User: The target is a MOSC domain-containing protein from Intrasporangiaceae.

Target sequence: MNATVSSLYIYPDSDSPGQELDSVDVTPSGPEGNRSKKHAVHLVSVDDYVATHPKANIVLDMDASVLARLVGEVVRLGDCTLRVTQSPSQCAGVYAEVVTPGSIAVDDELQVATA

Starting nanobody: QVQLVETGGGLVQPGGSLRLSCTASGFTIRDFNLRWVRQAPGKGLEWLSGIRKTDGKITYADSVKGRFTISRDNAKNTLYLQMNSLQPDDTAVYFCAAREVLPTGRNQYIYLGTYWGQGTQVTVSS

Computed backbone of the complex, before any changes:
């Protein structure tokens, strides 16, 4: 799998436009500077991002169906490891929780973590 | 004013090589994240390769890994793409891009925008 991070965003509060980042530290509660949310991280495909502009943190250059099939998997982006937990009911992409905090940058390659 | 200009495109036979150049004016490429991107007829943009300003890390798309080489010459303010073993599927308009970023904290950079070149046509055909 050779998906890469196309863009990164944080949403400091619910009423502000997102801030596009080139890199960010991801803490156990999500990308630093993001408003606290039930789901620490939101990932979306680039096509779904362009189509609906969900308030997602990580936009990935991969097919949306491939991204959706990662639910239940652990993935690595940069120094960060995420567990993909579920698809949202009302927006595109997938949610994830943070397994190993670390930095993520644009162009980092997504790797499915194996033992 | 700010400008990126690609040169070096043209017609080449399958198996051939080309070297693209992208010269910047109005800014210093050392301070930017640098990319090559292409657009084949009727298709979207395809990212090919990049150089990260912070650590100089070079990355390639799988479609070009081993055939294309990105490099830069900061003294000439120029980004290069050496393309070897060209095939008809490599036919596209090739763009260089420079992403402006600003540090706002440890390991955090905001994205300020991208400067794009106008592109150069590469045609691989017998």
């Amino acid at each position: 799998m050779n998906a890469t991070v196309s863009s990164l965003y944080i949403y400091p509060d619910s009423d502000s436009p997102g801030q596009e980042l080139d890199s960010v530290d991801v803490t156990p509660s999500g990308p630093e500077g993001n408003r606290s949310k039930k789901h620490a991280v939101h990932l979306v495909s680039v096509d779904d991002y362009v189509a609906t502009h969900p308030k997602a943190n990580i936009v990935l250059d991969m097919d949306a169906s491939v991204l959706a099939r990662l639910v239940g998997e652990v993935v690595r982006l940069g120094d960060c490891t995420l567990r993909v937990t579920q698809s949202p009911s009302q927006c595109a992409g997938v949610y994830a929780e943070v397994v190993t905090p670390g930095s993520i940058a644009v162009d980092d390659e997504l790797q499915v973590a194996t033992a | 004013q700010v400008q990126l200009v690609e040169t070096g495109g043209g017609l080449v036979q399958p198996g051939g090589s080309l070297r693209l150049s992208c010269t910047a004016s109005g800014f210093t490429i050392r301070d930017f994240n640098l990319r090559w991107v292409r657009q084949a007829p009727g298709k979207g943009l395809e990212w090919l390769s990049g150089i990260r300003k912070t650590d100089g890390k070079i990355t390639y798309a799988d479609s070009v890994k081993g055939r294309f080489t990105i490099s830069r010459d900061n003294a000439k303010n120029t980004l290069y793409l050496q393309m070897n073993s060209l095939q008809p599927d490599d036919t596209a308009v090739y763009f260089c891009a420079a992403r402006e970023v600003l540090p706002t904290g440890r390991n955090q950079y905001i994205y300020l925008g991208t400067y794009w070149g106008q592109g150069t046509q590469v045609t691989v055909s017998s």

Advisor: All structures and binding outcomes here are computed predictions rather than measurements.

User: Numbering each chain sequentially, does the binder change Gln108Val + Tyr111Val leave the target bound more firmly than the start does?

Advisor: No, less firmly, by prediction. Binder Gln108 rests against target Leu21 and hydrogen-bonds to the backbone of target Glu32, while binder Tyr111 lies on target Glu20 and pairs backbones with it. Valines may be too short to replace them, but the variant has no reliable pose and neither swap can be singled out. The start remains the running best.

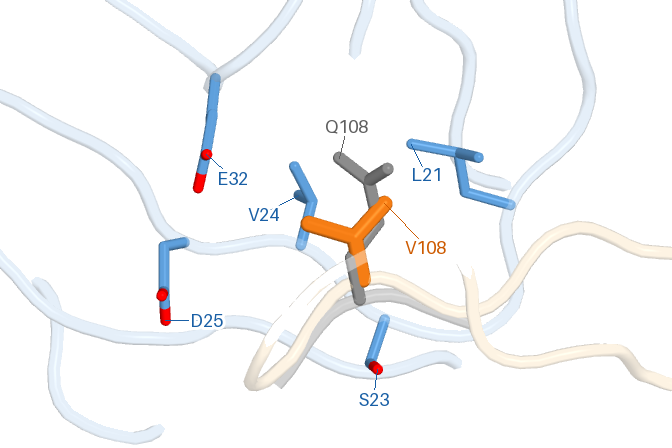
Gln108Val, with the old side chain gray, the new one orange and target residues, including Leu21 and Glu32, blue. Each close-up shows one of several predicted models, with close polar atoms joined by dashes; the text counts only contacts that most of the models share.

User: Does Ile110Leu push affinity up or down?

Advisor: Up, in the model, making it the running best. In CDR3, Ile110 packs against target Gln19 and Leu21, whereas leucine only grazes the stretch from Gln19 to Asp22. Binder Asp62 also loses its hydrogen bond to target Asn2, so the contacts don't explain the gain.

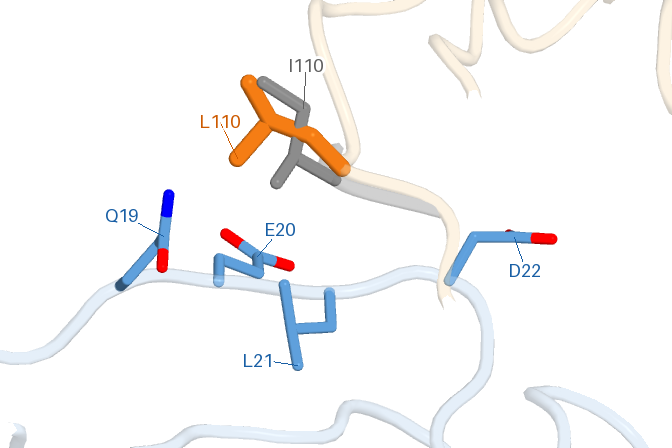
Ile110Leu beside target Gln19, Glu20, Leu21 and Asp22.

User: How does Tyr111Lys affect the favourability of binding?

Advisor: It is predicted to fall sharply. In the running best, the tyrosine lies against target Glu20 and Leu21. Lysine might seem a partner for the glutamate, but no dependable complex emerges, suggesting that charge cannot replace the ring's packing.

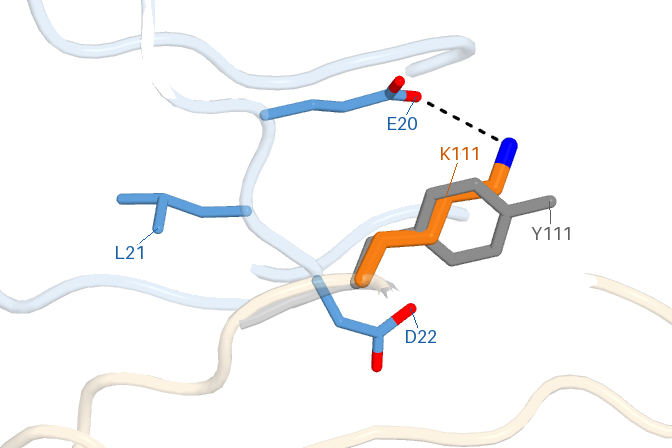
Tyr111Lys near target Glu20, Leu21 and Asp22.

User: I only have budget for variants that improve binding. Does Tyr111Met qualify?

Advisor: It doesn't; computed binding drops steeply, and the pose is uncertain. Methionine is hydrophobic, but its flexible chain probably makes a poor substitute for a flat ring over target Glu20 and Leu21.

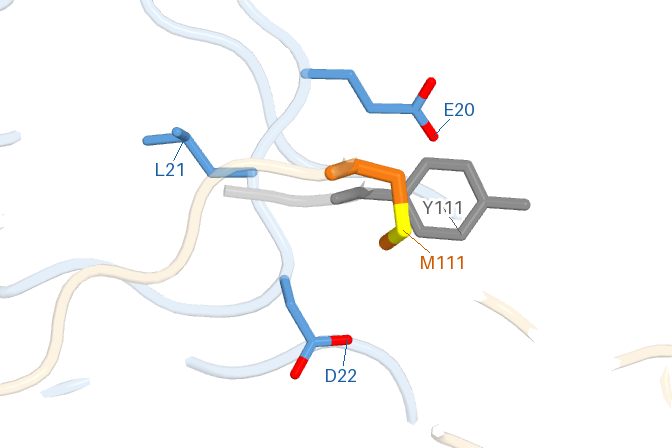
Tyr111Met near target Glu20, Leu21 and Asp22.

User: What does Arg35Pro + Tyr109Val do to affinity?

Advisor: It greatly reduces predicted affinity, leaving no trustworthy pose. Binder Arg35, in CDR1, forms a salt bridge with target Asp107, and binder Tyr109 pairs its backbone with target strand residues Asp22 and Ser23. Proline removes the charge and valine could disturb the pairing, but this step doesn't separate their effects.

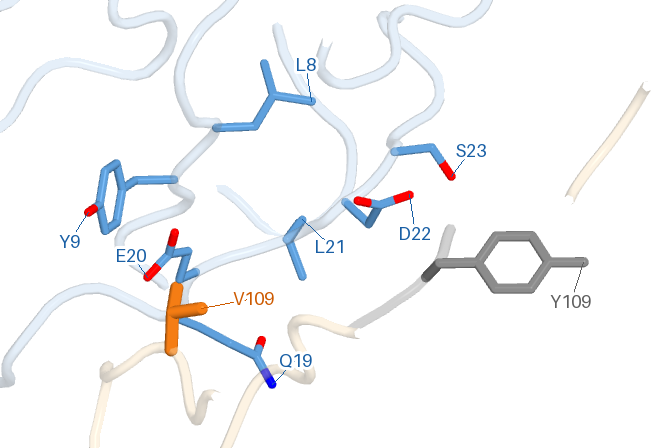
Tyr109Val laid onto the earlier pose, by target Leu21, Asp22 and Ser23.

User: Would you keep Asn33Ser + Gln108Leu or drop it?

Advisor: Drop it; modelled binding suffers badly. Binder Asn33 hydrogen-bonds to target Asp22, and binder Gln108 to the backbone of target Glu32. Serine has less reach, and leucine's side chain cannot hydrogen-bond. With no credible pose, either swap could be responsible.

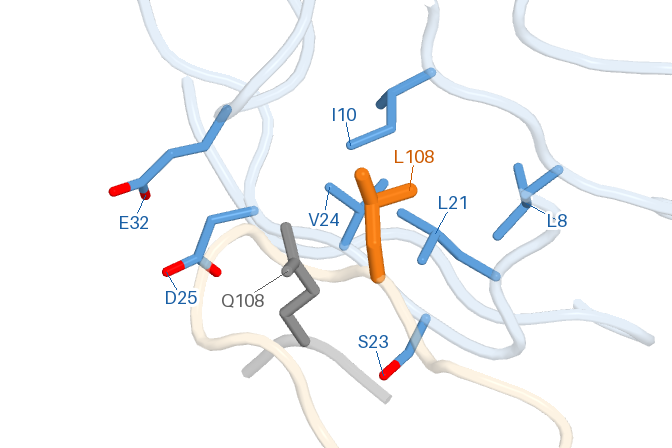
Gln108Leu laid onto the earlier pose, near target Leu21 and Glu32.

User: Does Leu110Arg hold the target more firmly than the running best?

Advisor: No, about as firmly, by prediction, so leucine stays. Both side chains only brush target Glu20, Leu21 and Asp22. Arginine forms no salt bridge with either acid, which may be why its charge adds nothing.

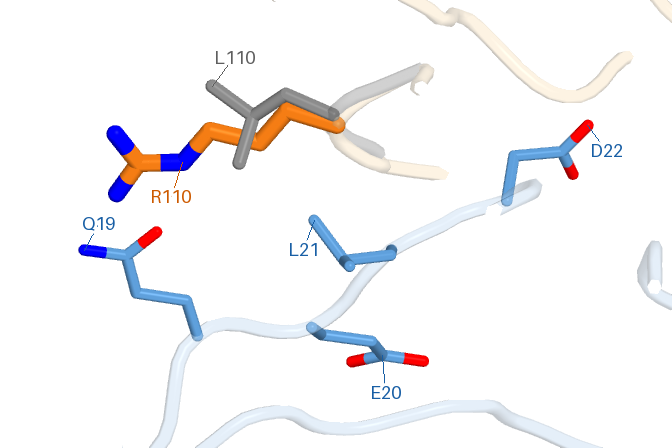
Leu110Arg beside target Gln19 through Asp22.

User: Which way does Tyr111Asn push affinity?

Advisor: Far down, in the model, with no settled pose. Small, polar asparagine probably cannot cover target Glu20 and Leu21 as tyrosine does. Like lysine and methionine, it lacks the aromatic ring, which may also steady the backbone pairing with Glu20.

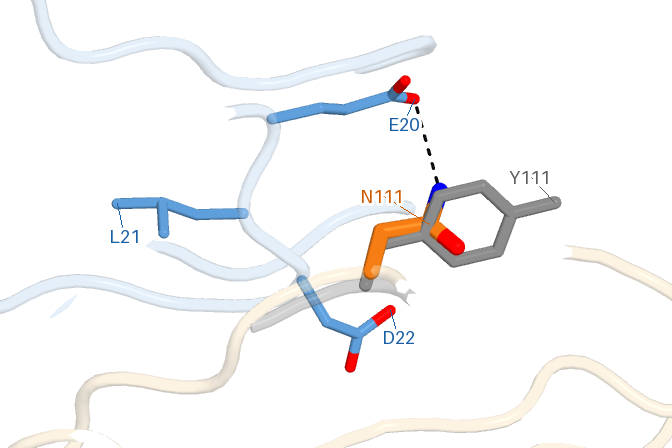
Tyr111Asn near target Glu20, Leu21 and Asp22.

User: How is the favourability of binding affected by Tyr109His?

Advisor: It goes down a long way in the prediction, and the binder can't be placed reliably. Binder Tyr109 bonds to target Asp22 and Ser23 through its backbone, which histidine also has, so those contacts don't explain the loss. Perhaps tyrosine supports the shape of CDR3.

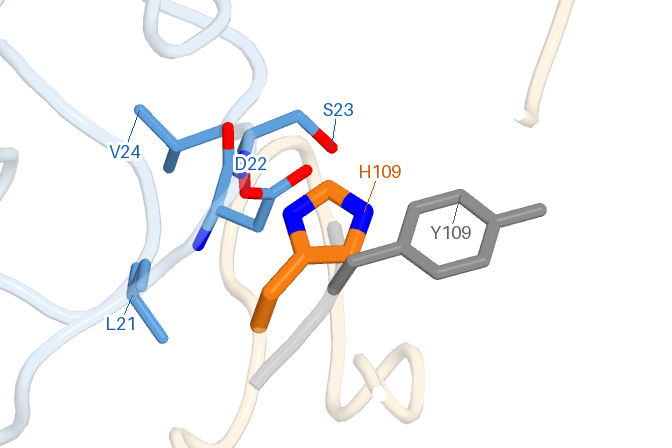
Tyr109His laid onto the earlier pose, along target Leu21 through Val24.

User: Does Arg99Trp earn a place in my budget?

Advisor: It doesn't; expected binding is much weaker. Binder Arg99, in CDR3, forms a salt bridge with target Asp22. Tryptophan is neutral and bulky, and yields no convincing complex, so lost charge pairing or crowding could be the cause.

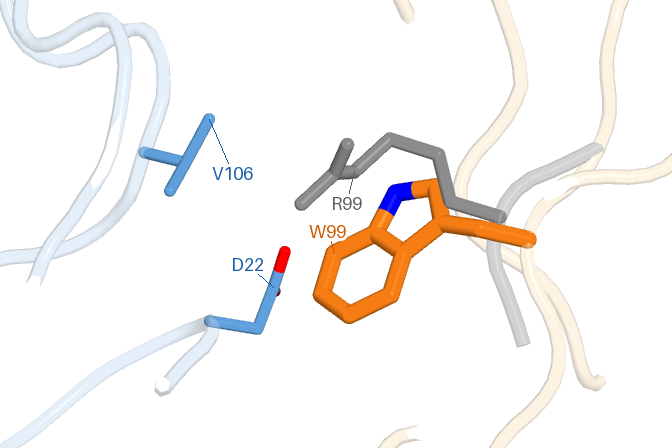
Arg99Trp laid onto the earlier pose, near target Asp22 and Val106.

User: What does Asn107Thr do to affinity for the target?

Advisor: It cuts computed affinity severely. Binder Asn107 has backbone hydrogen bonds to target Ser23 and Val24 in the starting complex, and also bonds to target Asp25. Threonine branches close to the backbone and may fit that strand poorly, though its own placement is unresolved.

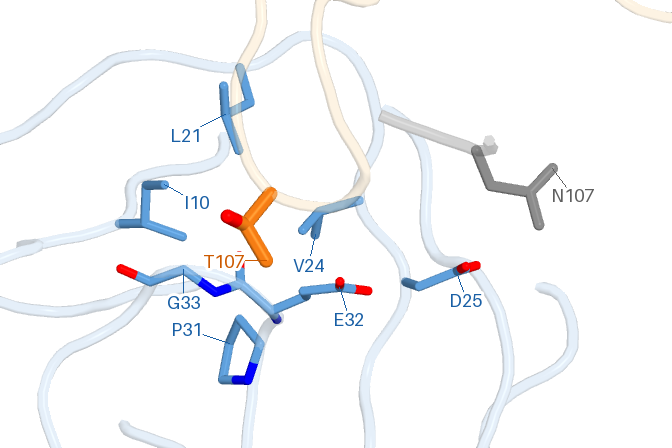
Asn107Thr laid onto the earlier pose, near target Val24, Asp25 and Glu32.

User: Should I keep Arg35Tyr or drop it?

Advisor: Drop it; predicted binding suffers heavily, with no dependable pose. Tyrosine cannot reproduce the salt bridge to target Asp107. This swap comes alone, so it makes a better case than the proline pair that arginine matters here.

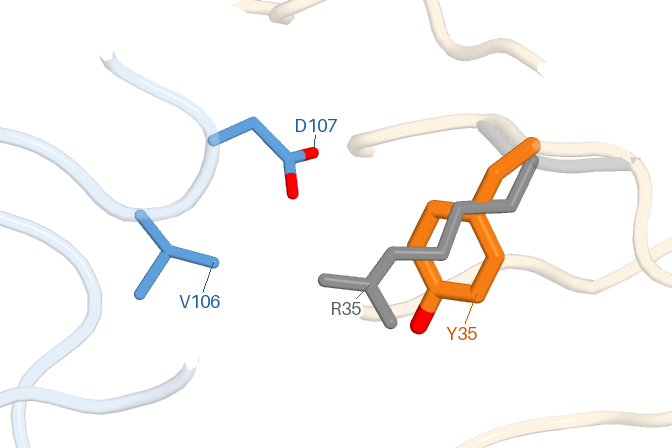
Arg35Tyr laid onto the earlier pose, by target Val106 and Asp107.

User: Is the target bound more firmly with Val101Lys + Asn107Arg?

Advisor: No, far less firmly, according to the model. Binder Val101 sits against target Asp22, and binder Asn107 by target Asp25. Positive charges look complementary, yet no clear pose results. The long side chains may not fit, though neither swap can be blamed individually.

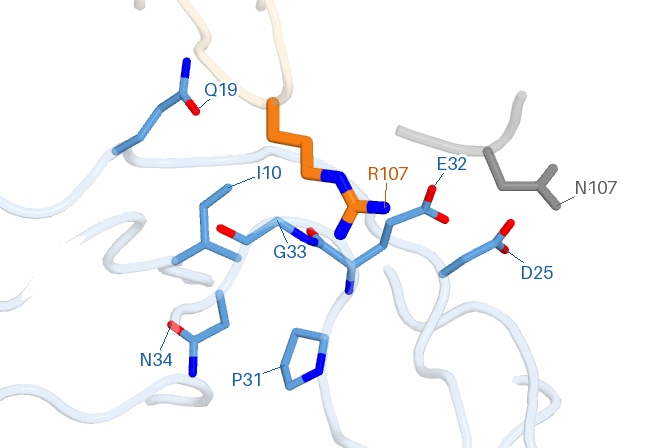
Asn107Arg laid onto the earlier pose, near target Asp25 and Glu32.

User: I'd welcome your opinion on whether Arg52Lys moves affinity up or down.

Advisor: Down, by prediction. Binder Arg52, in CDR2, makes a salt bridge with target Asp108. Lysine keeps the charge but gives an uncertain pose, suggesting that arginine's reach or its broad hydrogen-bonding tip matters too.

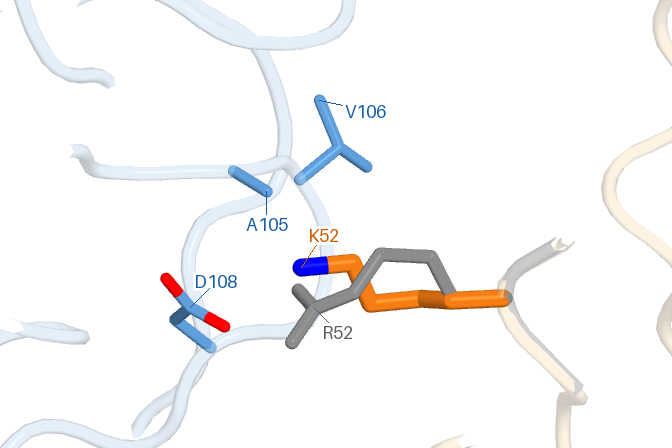
Arg52Lys near target Ala105, Val106 and Asp108.

User: How does Asn33Ser alone affect the favourability of binding?

Advisor: It goes up in the model, and the swap joins Ile110Leu in the running best. The hydrogen bond to target Asp22 gives way to a faint contact, while binder Thr54 gains packing against target Ser23. A smaller residue may let the binder settle differently. This points to Gln108Leu, alone or in combination, as the trouble in the earlier pair.

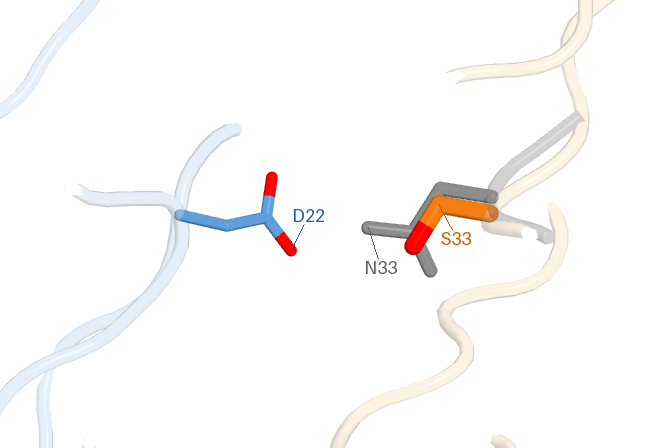
Asn33Ser beside target Asp22.

User: Does Thr54Ser qualify for the budget?

Advisor: It qualifies; predicted binding goes up, and the swap is carried forward. In CDR2, threonine presses on target Ser23, whereas serine only skims target Ser23 and Ala105. Binder Asn107 gains packing on target Ser103, and binder Leu110 on target Leu21, so losing the methyl group may help CDR3 seat itself.

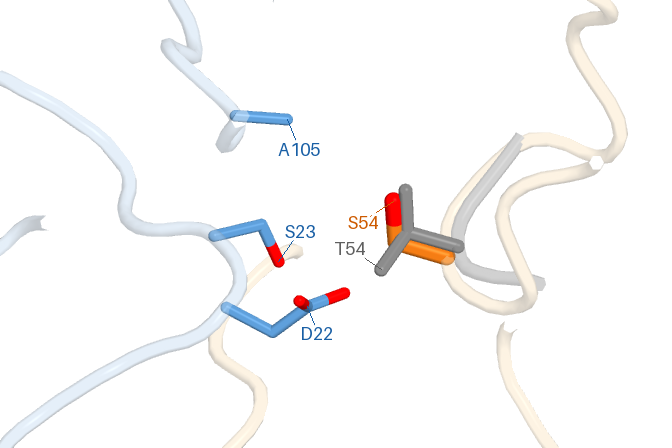
Thr54Ser near target Asp22, Ser23 and Ala105.

User: What does Ser33His + Arg106Ser do to affinity?

Advisor: It raises modelled affinity, giving a new running best. Going into this step, binder Ser33 hydrogen-bonds to target Asp22. Histidine keeps that bond, adds another to target Asp107 and lies against target Asp22 and Val106, linking strand and loop. Binder Arg106 only grazes target Asp25, and its replacement makes no lasting contact. Histidine looks the likelier contributor, but neither swap is tested alone.

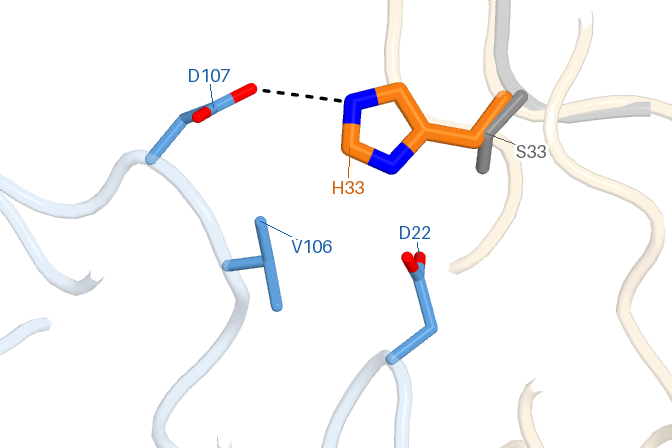
Ser33His among target Asp22, Val106 and Asp107.

User: Would you keep or drop Arg52Lys + Arg99Trp?

Advisor: Drop it; computed binding is far weaker, with no reliable pose. Binder Arg52 now rests on target Ala105, bonds to the backbone of target Val106 and pairs with target Asp108, while binder Arg99 pairs with target Asp22. Each swap also fares worse alone, plausibly by disrupting these arginine contacts.

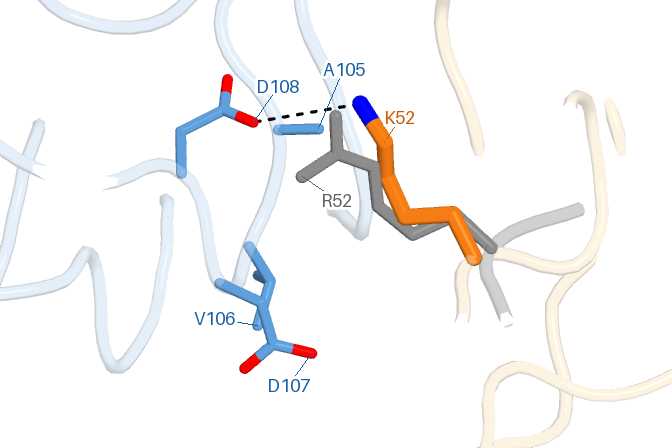
Arg52Lys beside target Ala105 through Asp108.

User: Which design comes out best overall?

Advisor: The one carrying Asn33His + Thr54Ser + Arg106Ser + Ile110Leu relative to the start. It is predicted to bind far better, with a confidently modelled interface.

Its sequence: QVQLVETGGGLVQPGGSLRLSCTASGFTIRDFHLRWVRQAPGKGLEWLSGIRKSDGKITYADSVKGRFTISRDNAKNTLYLQMNSLQPDDTAVYFCAAREVLPTGSNQYLYLGTYWGQGTQVTVSS

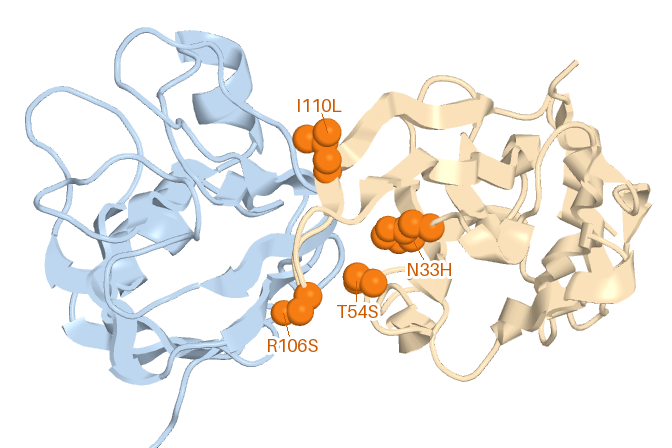
The whole final complex, target pale blue and binder pale orange, with side chains that differ from the start as orange spheres.

User: What does this target want from a binder?

Advisor: The predictions favor a CDR3 whose backbone hydrogen-bonds along target Glu20, Asp22 and Ser23, with asparagine at binder position 107 and tyrosines at 109 and 111. Binder Gln108 appears worth keeping for its contacts with target Leu21 and Glu32. At binder position 110, leucine does better than isoleucine, and arginine is tolerated.

They also favor arginines facing the target's aspartates: binder Arg35 with Asp107, Arg52 with Asp108 and Arg99 with Asp22. In the best design, binder His33 spans target Asp22 and Asp107, framework Trp47 also meets Asp107, and a small serine suits binder position 54.

They argue against replacing those arginines, even with lysine at 52, giving up either tyrosine or binder Asn107, and adding positive charge merely because a target acid lies nearby.